The target is a bacterial integron gene cassette protein: MRNLYTKSLEADIRQACNAAGASEPERNRDGILETTLADGETTVVIVPDEALRLVFKQDGKVTGTAALTGHMASPVMIALLLENANI

The starting binder is a nanobody (VHH) of 125 residues: QVQLVESGGGLVQAGGSLRLACIASGRTARVRIMAWFRQAPGKEREFVAAIVWSNGKTYYGESVKGRFTISRDNAKNTVYLQMNRLKPEDTAVYFCAAIVFNGDDDYDDGLYIFWGQGTQVTVSS

Folding the sequences together gives this model.
Amino acid sequence: MRNLYTKSLEADIRQACNAAGASEPERNRDGILETTLADGETTVVIVPDEALRLVFKQDGKVTGTAALTGHMASPVMIALLLENANI
Amino acid sequence: QVQLVESGGGLVQAGGSLRLACIASGRTARVRIMAWFRQAPGKEREFVAAIVWSNGKTYYGESVKGRFTISRDNAKNTVYLQMNRLKPEDTAVYFCAAIVFNGDDDYDDGLYIFWGQGTQVTVSS
Repeated sequence: MRNLYTKSLEADIRQACNAAGASEPERNRDGILETTLADGETTVVIVPDEALRLVFKQDGKVTGTAALTGHMASPVMIALLLENANI
Repeated sequence: QVQLVESGGGLVQAGGSLRLACIASGRTARVRIMAWFRQAPGKEREFVAAIVWSNGKTYYGESVKGRFTISRDNAKNTVYLQMNRLKPEDTAVYFCAAIVFNGDDDYDDGLYIFWGQGTQVTVSS
């Protein structure tokens, strides 16, 4: 079992996905959380690096990324980025 | 290449109000989000409020919700933070941020953040 998230970080990610109308995040085979945005077409891979990295994908292709340093990784900041990836 | 200049900070009694302004200049056409952050002495910078440029949707940190209002004046290329019912805990340097999210399918896409110099807000009891 690969647990790459602190309890508080994982809770923040789940709260943000819920607030953004994205799917409940699920771990992939590498233990990394993935969610599908409300459009049903965009998958976001949420990588717990030194920054929290959001990797946006459509049809298996990366369409954008965002790296959130510690003060930017709040549930509200994560949610607003999830809601506004396509603007 | 976005330049941000904050103004409106100062000293105010608890329960009072202040209005901060942030004037954006330079290459502003790709800004998607304007935001305010704050940093109290000895603490990390924390999110205060954000406004989405395209649709005007607003977001607030829990500690300021109901007391602070973020808004934009399109004619002045300016974002405001109206701060009401101020508390000593609101004492901080307040920073304006311009957030550019580039979602092309190029590998160098990402989040770009431009910061202002900050303006001091001090709330005395």

The site spans a target helix bearing Val76, Met77, Leu80 and Glu83, the loop residues His71, Met72, Asn84 and Ile87 on either side of it, and a strand containing Thr65 and Ala66. At the start, the binder's CDR1 and CDR2 meet the far end of the helix and the tail beyond it. Its framework covers target His71, Met72, Val76 and Met77, while CDR3 reaches the strand.

All structures and binding outcomes here come from computation, with none measured in the laboratory. Residues are numbered sequentially along each chain, not by an antibody scheme. Each step makes one swap in the reference, meaning the best design so far.

## Step 1: Asp105 in CDR3

The swap p.Asp105Arg ranks about level with the starting design, which stays the reference. Neither the aspartate nor the arginine keeps a steady contact with the target, which may be why reversing the charge matters so little. Nearby, binder Asp109 loses its backbone hydrogen bond to target Thr65 at no evident cost.

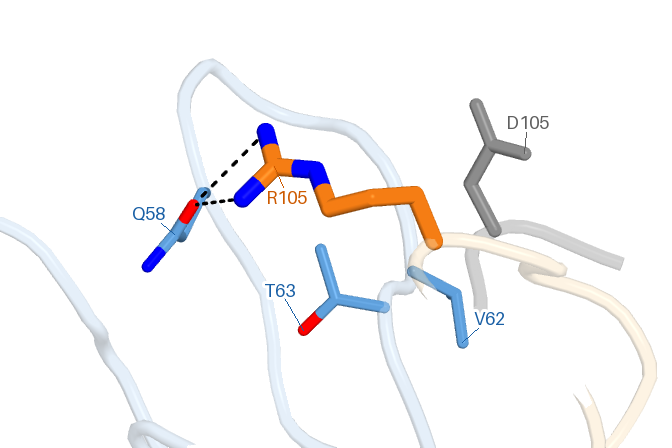
The p.Asp105Arg swap, with the old side chain in gray, the new one in orange, and target Gln58, Val62 and Thr63 in blue. These views use one predicted model apiece and draw its polar contacts as dashes; the description keeps to bonds found in a majority of the models.

## Step 2: Arg32 in CDR1

With p.Arg32Lys, the modelled interaction is essentially unchanged, so arginine stays. Both long, positive side chains rest against target Ile87, but only arginine hydrogen-bonds to its backbone. In the binder's framework, Trp115 gains contact with target Met72 as Arg45 loses target His71. The hydrogen bond appears dispensable, though these other changes could mask its loss.

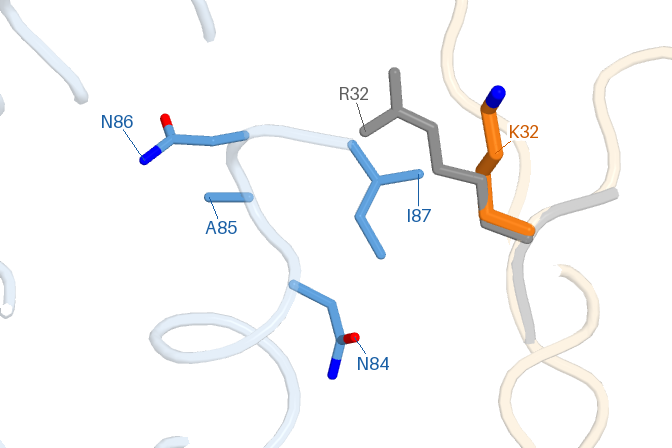
The p.Arg32Lys swap beside target Asn84, Ala85, Asn86 and Ile87.

## Step 3: Ile99 in CDR3

The p.Ile99Thr design ranks worse and is dropped. Isoleucine only grazes target Met77, and the threonine variant cannot be placed reliably on the target, so there are no new contacts to compare. A smaller, more polar side chain may suit this hydrophobic neighborhood poorly, but that is an inference.

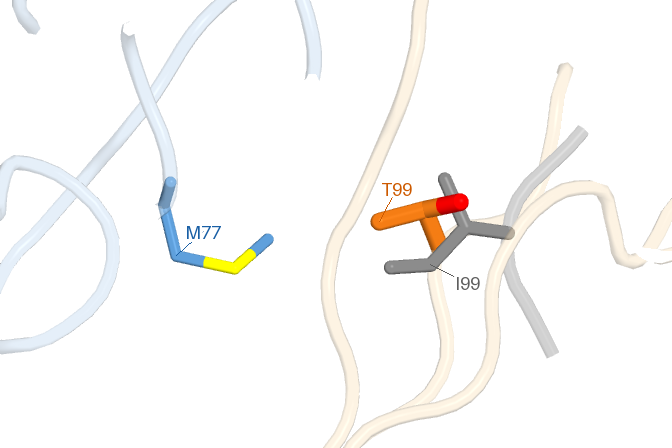
The p.Ile99Thr swap, shown with target Met77.

## Step 4: Gly103 in CDR3

Introducing p.Gly103Pro makes no appreciable difference to the ranking, and the reference stands. Neither residue engages the target consistently. Proline restricts the backbone far more than glycine does, so this part of the loop seems not to depend on glycine's flexibility.

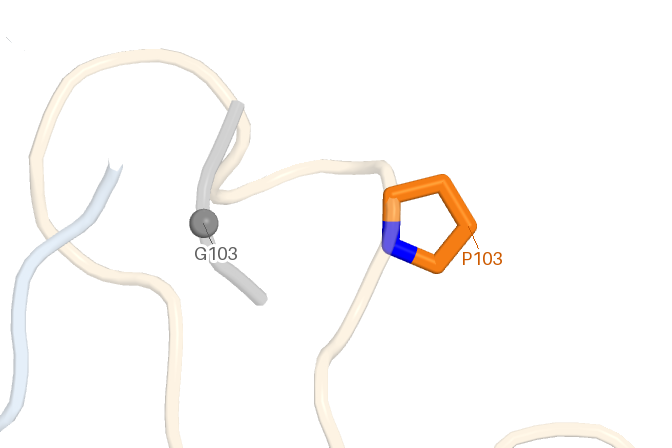
The p.Gly103Pro swap, with the old binder laid onto the new pose and no target residue near enough to draw.

## Step 5: Asp109 in CDR3

The swap p.Asp109Thr is expected neither to help nor to hurt, and is not kept. Aspartate makes a backbone hydrogen bond to target Thr65, whereas threonine merely brushes target Thr63, Gly64 and Thr65. As in the first step, that bond disappears without a clear penalty.

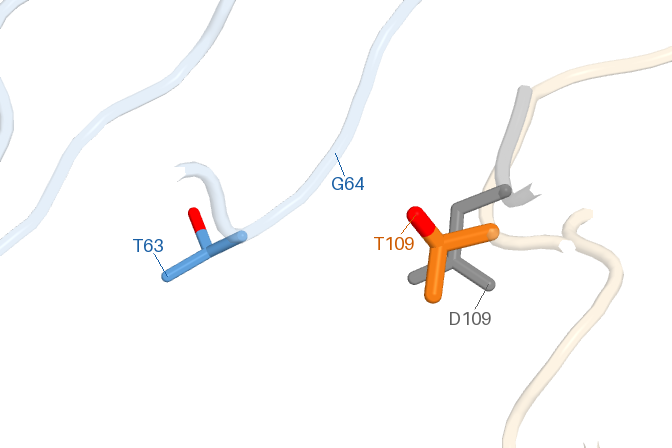
The p.Asp109Thr swap next to target Thr63 and Gly64.

## Step 6: Leu111 in CDR3

After p.Leu111Ile, the design ranks much as before, and leucine remains. Isoleucine preserves the backbone-to-backbone hydrogen bond with target Thr65 and the contact with Ala66, while adding packing against Phe56 and Thr65. Binder Ile33 and Phe101 also reach target Asn84, and binder Trp115 reaches target Met72, though binder Asp109 loses its bond to the strand. Extra contacts alone do not ensure a better rank.

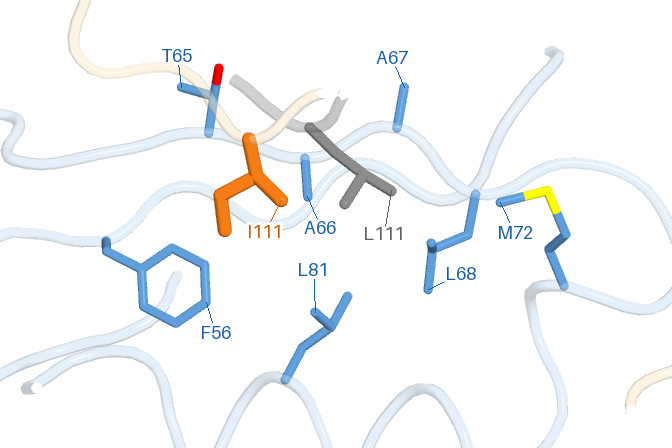
The p.Leu111Ile swap among target residues including Phe56, Thr65 and Ala66.

## Step 7: Phe101 in CDR3

The modelled interaction holds steady with p.Phe101Val, which is not carried forward. The phenylalanine ring lies against target Phe56 and Ala85. The smaller valine meets target Ile87 instead, and binder Trp115 picks up target Met72. One set of hydrophobic contacts may simply stand in for the other.

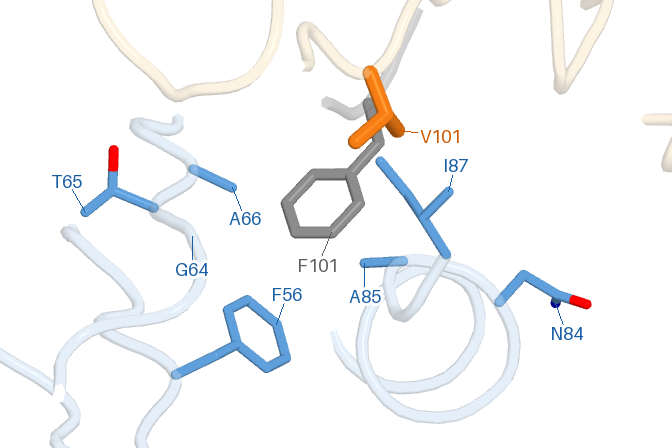
The p.Phe101Val swap with nearby target residues, including Phe56, Ala85 and Ile87.

## Step 8: Ile113 in CDR3

The p.Ile113Pro design ranks better and becomes the reference. Where isoleucine touches only target Met72, proline sits against Ala67, Thr69 and Met72, and the binder's pose shifts. Binder Ile33 gains target Ile87, binder Val52 gains target Leu80, and binder Ile99 gains target Met72. Binder Tyr59 and Phe101 lose their packing against target Glu83 and Ala85, respectively.

Proline's compact ring and constrained backbone plausibly let CDR3 settle where the target strand runs into a loop. The benefit may come from the wider repositioning as well as the local fit.

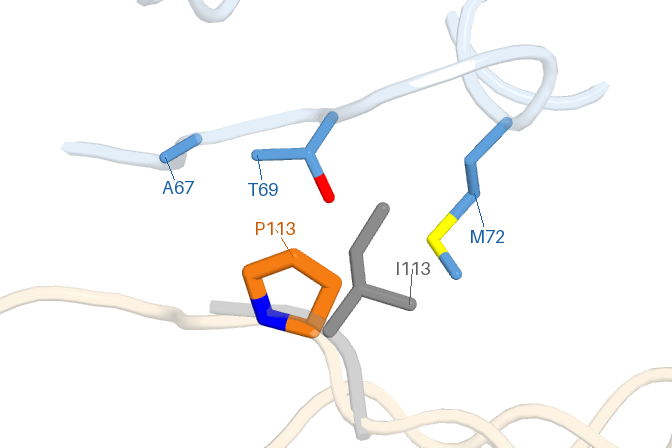
The p.Ile113Pro swap by target Ala67, Thr69 and Met72, with the old binder laid onto the new pose.

## Step 9: Ile99 in CDR3

With p.Ile99Leu, the modelled interaction gets stronger, and the swap joins Pro113 in the reference. In the shifted pose, isoleucine contacts target Met72 and Met77. Leucine keeps Met72 and trades Met77 for Leu68 and Leu81. The two side chains are the same size, but leucine branches farther from the backbone, which probably helps it reach the hydrophobic residues between strand and helix. Threonine's earlier setback fits that reading.

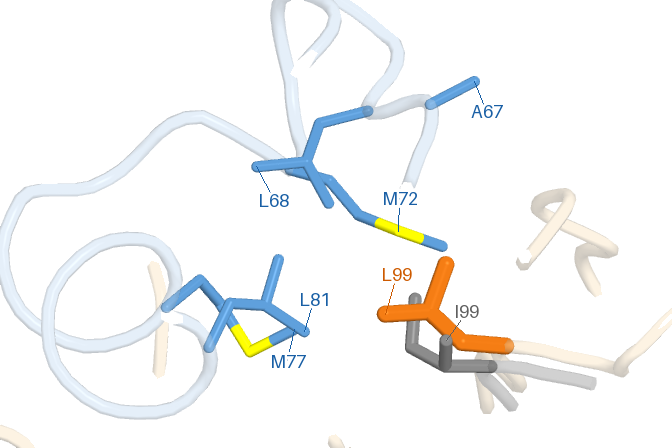
The p.Ile99Leu swap amid target Ala67, Leu68, Met72, Met77 and Leu81.

## Step 10: Arg32 in CDR1

The swap p.Arg32Phe ranks far worse and is discarded. Arginine lies along target Ile87, while phenylalanine moves onto Leu80, Leu81 and Asn84. Binder Ile33 loses target Ile87, binder Pro113 loses target Ala67, and binder Asp109 loses its bond to target Thr65. Since lysine is tolerated in the starting design, this position may prefer a flexible, positive side chain to a rigid ring that disturbs the fit elsewhere.

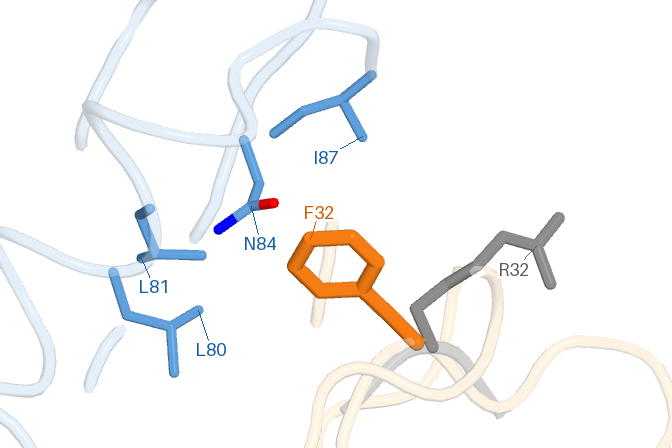
The p.Arg32Phe swap facing target Leu80, Leu81, Asn84 and Ile87.

## Step 11: Asp109 in CDR3

The ranking is about the same with p.Asp109Phe, so the reference keeps aspartate. Phenylalanine retains the backbone hydrogen bond to target Thr65 and adds contact with Val62. With acidic, small polar and aromatic residues all faring alike, the side chain here appears to matter little.

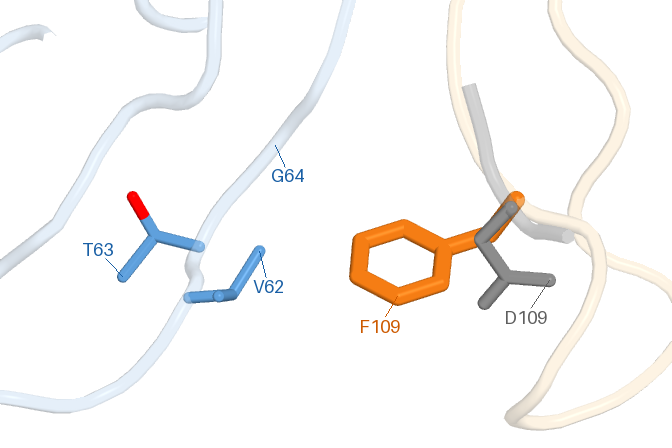
The p.Asp109Phe swap alongside target Val62, Thr63 and Gly64.

## Step 12: Leu111 in CDR3

The modelled interaction gets much weaker with p.Leu111Phe, and leucine is retained. Both residues form backbone-to-backbone hydrogen bonds with target Thr65 and Ala67 and rest against Ala66 and Ile87. The ring also reaches target Leu81, but binder Leu99 loses target Leu68 and Leu81, and binder Arg32 loses target Ile87. Phenylalanine probably crowds Leu99 out of place, an explanation consistent with the earlier tolerance of the leucine-sized isoleucine.

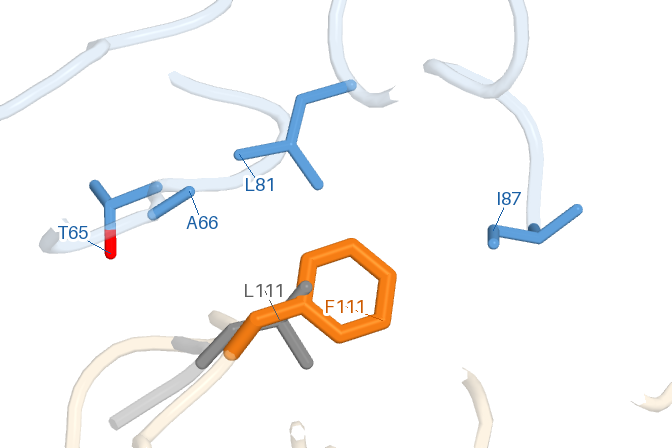
The p.Leu111Phe swap with target Thr65, Ala66, Leu81 and Ile87.

## Step 13: Pro113 in CDR3

The swap p.Pro113Tyr is expected to hurt badly, so proline stays. Tyrosine keeps contact with target Ala67 and Met72, exchanges Thr69 for Leu68, and hydrogen-bonds to the Ala67 backbone. Binder Tyr59 and Leu111 gain packing against target Glu83 and Leu81, respectively. However, binder Arg32 and Ile33 both lose target Ile87, and binder Val52 loses target Leu80. Some of those lost contacts arrived with proline, suggesting that the bulky replacement partly undoes the fit proline allows.

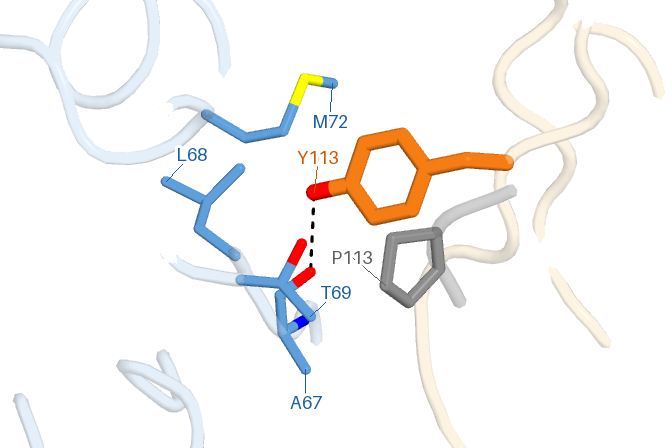
The p.Pro113Tyr swap near target Ala67, Leu68, Thr69 and Met72.

## Step 14: Tyr59 in CDR2

The p.Tyr59Lys design ranks worse and is set aside. Both side chains lie against target Val76 and Leu80, but lysine replaces tyrosine's hydrogen bonds to Glu83 and Asn84 with a salt bridge to Glu83. Binder Glu44 gains a hydrogen bond to target His71, while binder Phe37 loses target Met77. Tyrosine likely suits this partly hydrophobic, partly polar surface because it combines a broad ring with a hydroxyl group.

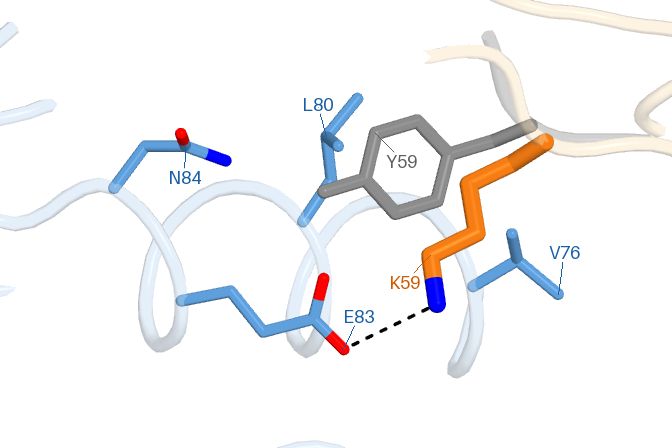
The p.Tyr59Lys swap opposite target Val76, Leu80, Glu83 and Asn84.

## Step 15: Ile33 in CDR1

The swap p.Ile33Val is expected to help, and it enters the reference alongside Leu99 and Pro113. Valine, one carbon smaller, keeps contact with target Leu80 and gives up Ile87. Meanwhile binder Tyr59 regains packing against target Glu83, and binder Leu99 adds target Met77. The local contacts alone do not explain the gain, but the trim may let other residues settle against the helix.

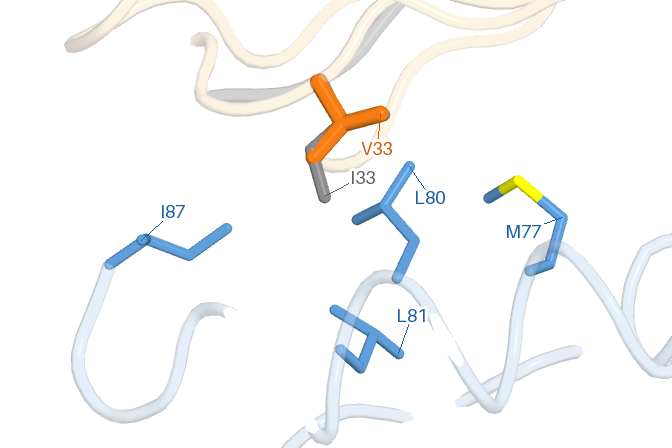
The p.Ile33Val swap beside target Met77, Leu80, Leu81 and Ile87.

## Step 16: Arg32 in CDR1

Repeated next to Val33, p.Arg32Phe ranks worse, and arginine is kept. This time the ring preserves arginine's contact with target Ile87 while adding Leu80, Leu81 and Asn84, yet binder Pro113 again loses target Ala67. Less of the interface is disturbed than in step 10, which may explain the milder penalty.

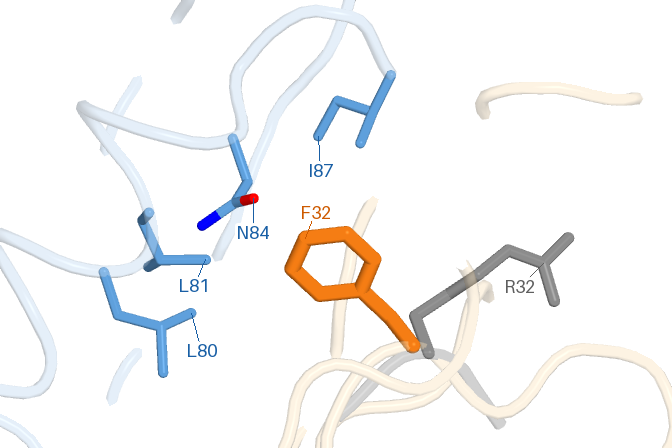
The p.Arg32Phe swap, drawn with target Leu80, Leu81, Asn84 and Ile87.

## The resulting design

The best design carries p.Ile33Val, p.Ile99Leu and p.Ile113Pro. It ranks far better than the start, and its interface is predicted with confidence.

Its sequence is: QVQLVESGGGLVQAGGSLRLACIASGRTARVRVMAWFRQAPGKEREFVAAIVWSNGKTYYGESVKGRFTISRDNAKNTVYLQMNRLKPEDTAVYFCAALVFNGDDDYDDGLYPFWGQGTQVTVSS

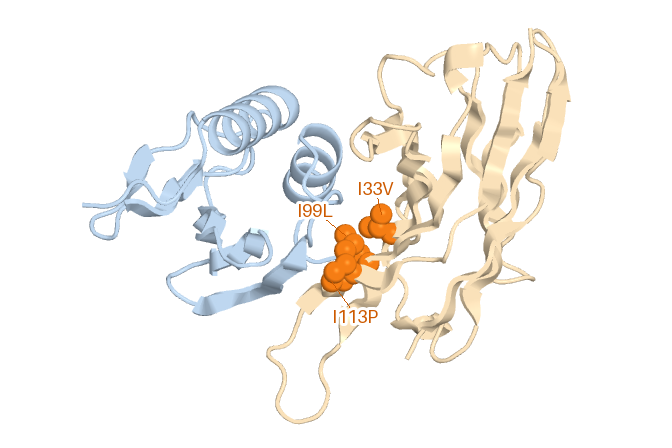
The whole final complex, with the target in pale blue, the binder in pale orange, and side chains that differ from the start as orange spheres.

## What this target wants

The predictions favor compact, well-shaped hydrophobic side chains at the center of the interface. Binder Leu99 reaches target Leu68, Met72, Met77 and Leu81, binder Pro113 fits against target Ala67, Thr69 and Met72, and binder Val33 covers target Leu80. Binder Leu111 pairs its backbone with the target strand at Thr65 and Ala67, and appears to need an aliphatic side chain of about leucine's size.

Around this center, the models favor tyrosine at binder position 59, for packing and hydrogen bonding along the helix, and a flexible, positive residue at position 32 beside target Ile87. Binder Phe37, Arg45, Phe47 and Trp115 together cover target His71, Met72, Val76 and Met77, while binder Val52, Asn55 and Lys57 engage target Leu80, Glu83 and Asn84. No swap tests these supporting residues. The swaps tried at binder positions 101, 103, 105 and 109 make little difference.

The predictions argue against the aromatic replacements at binder positions 32, 111 and 113, threonine at 99, and lysine at 59. They favor a side chain that preserves the fit across strand, helix and tail over one that adds local contacts while loosening the rest.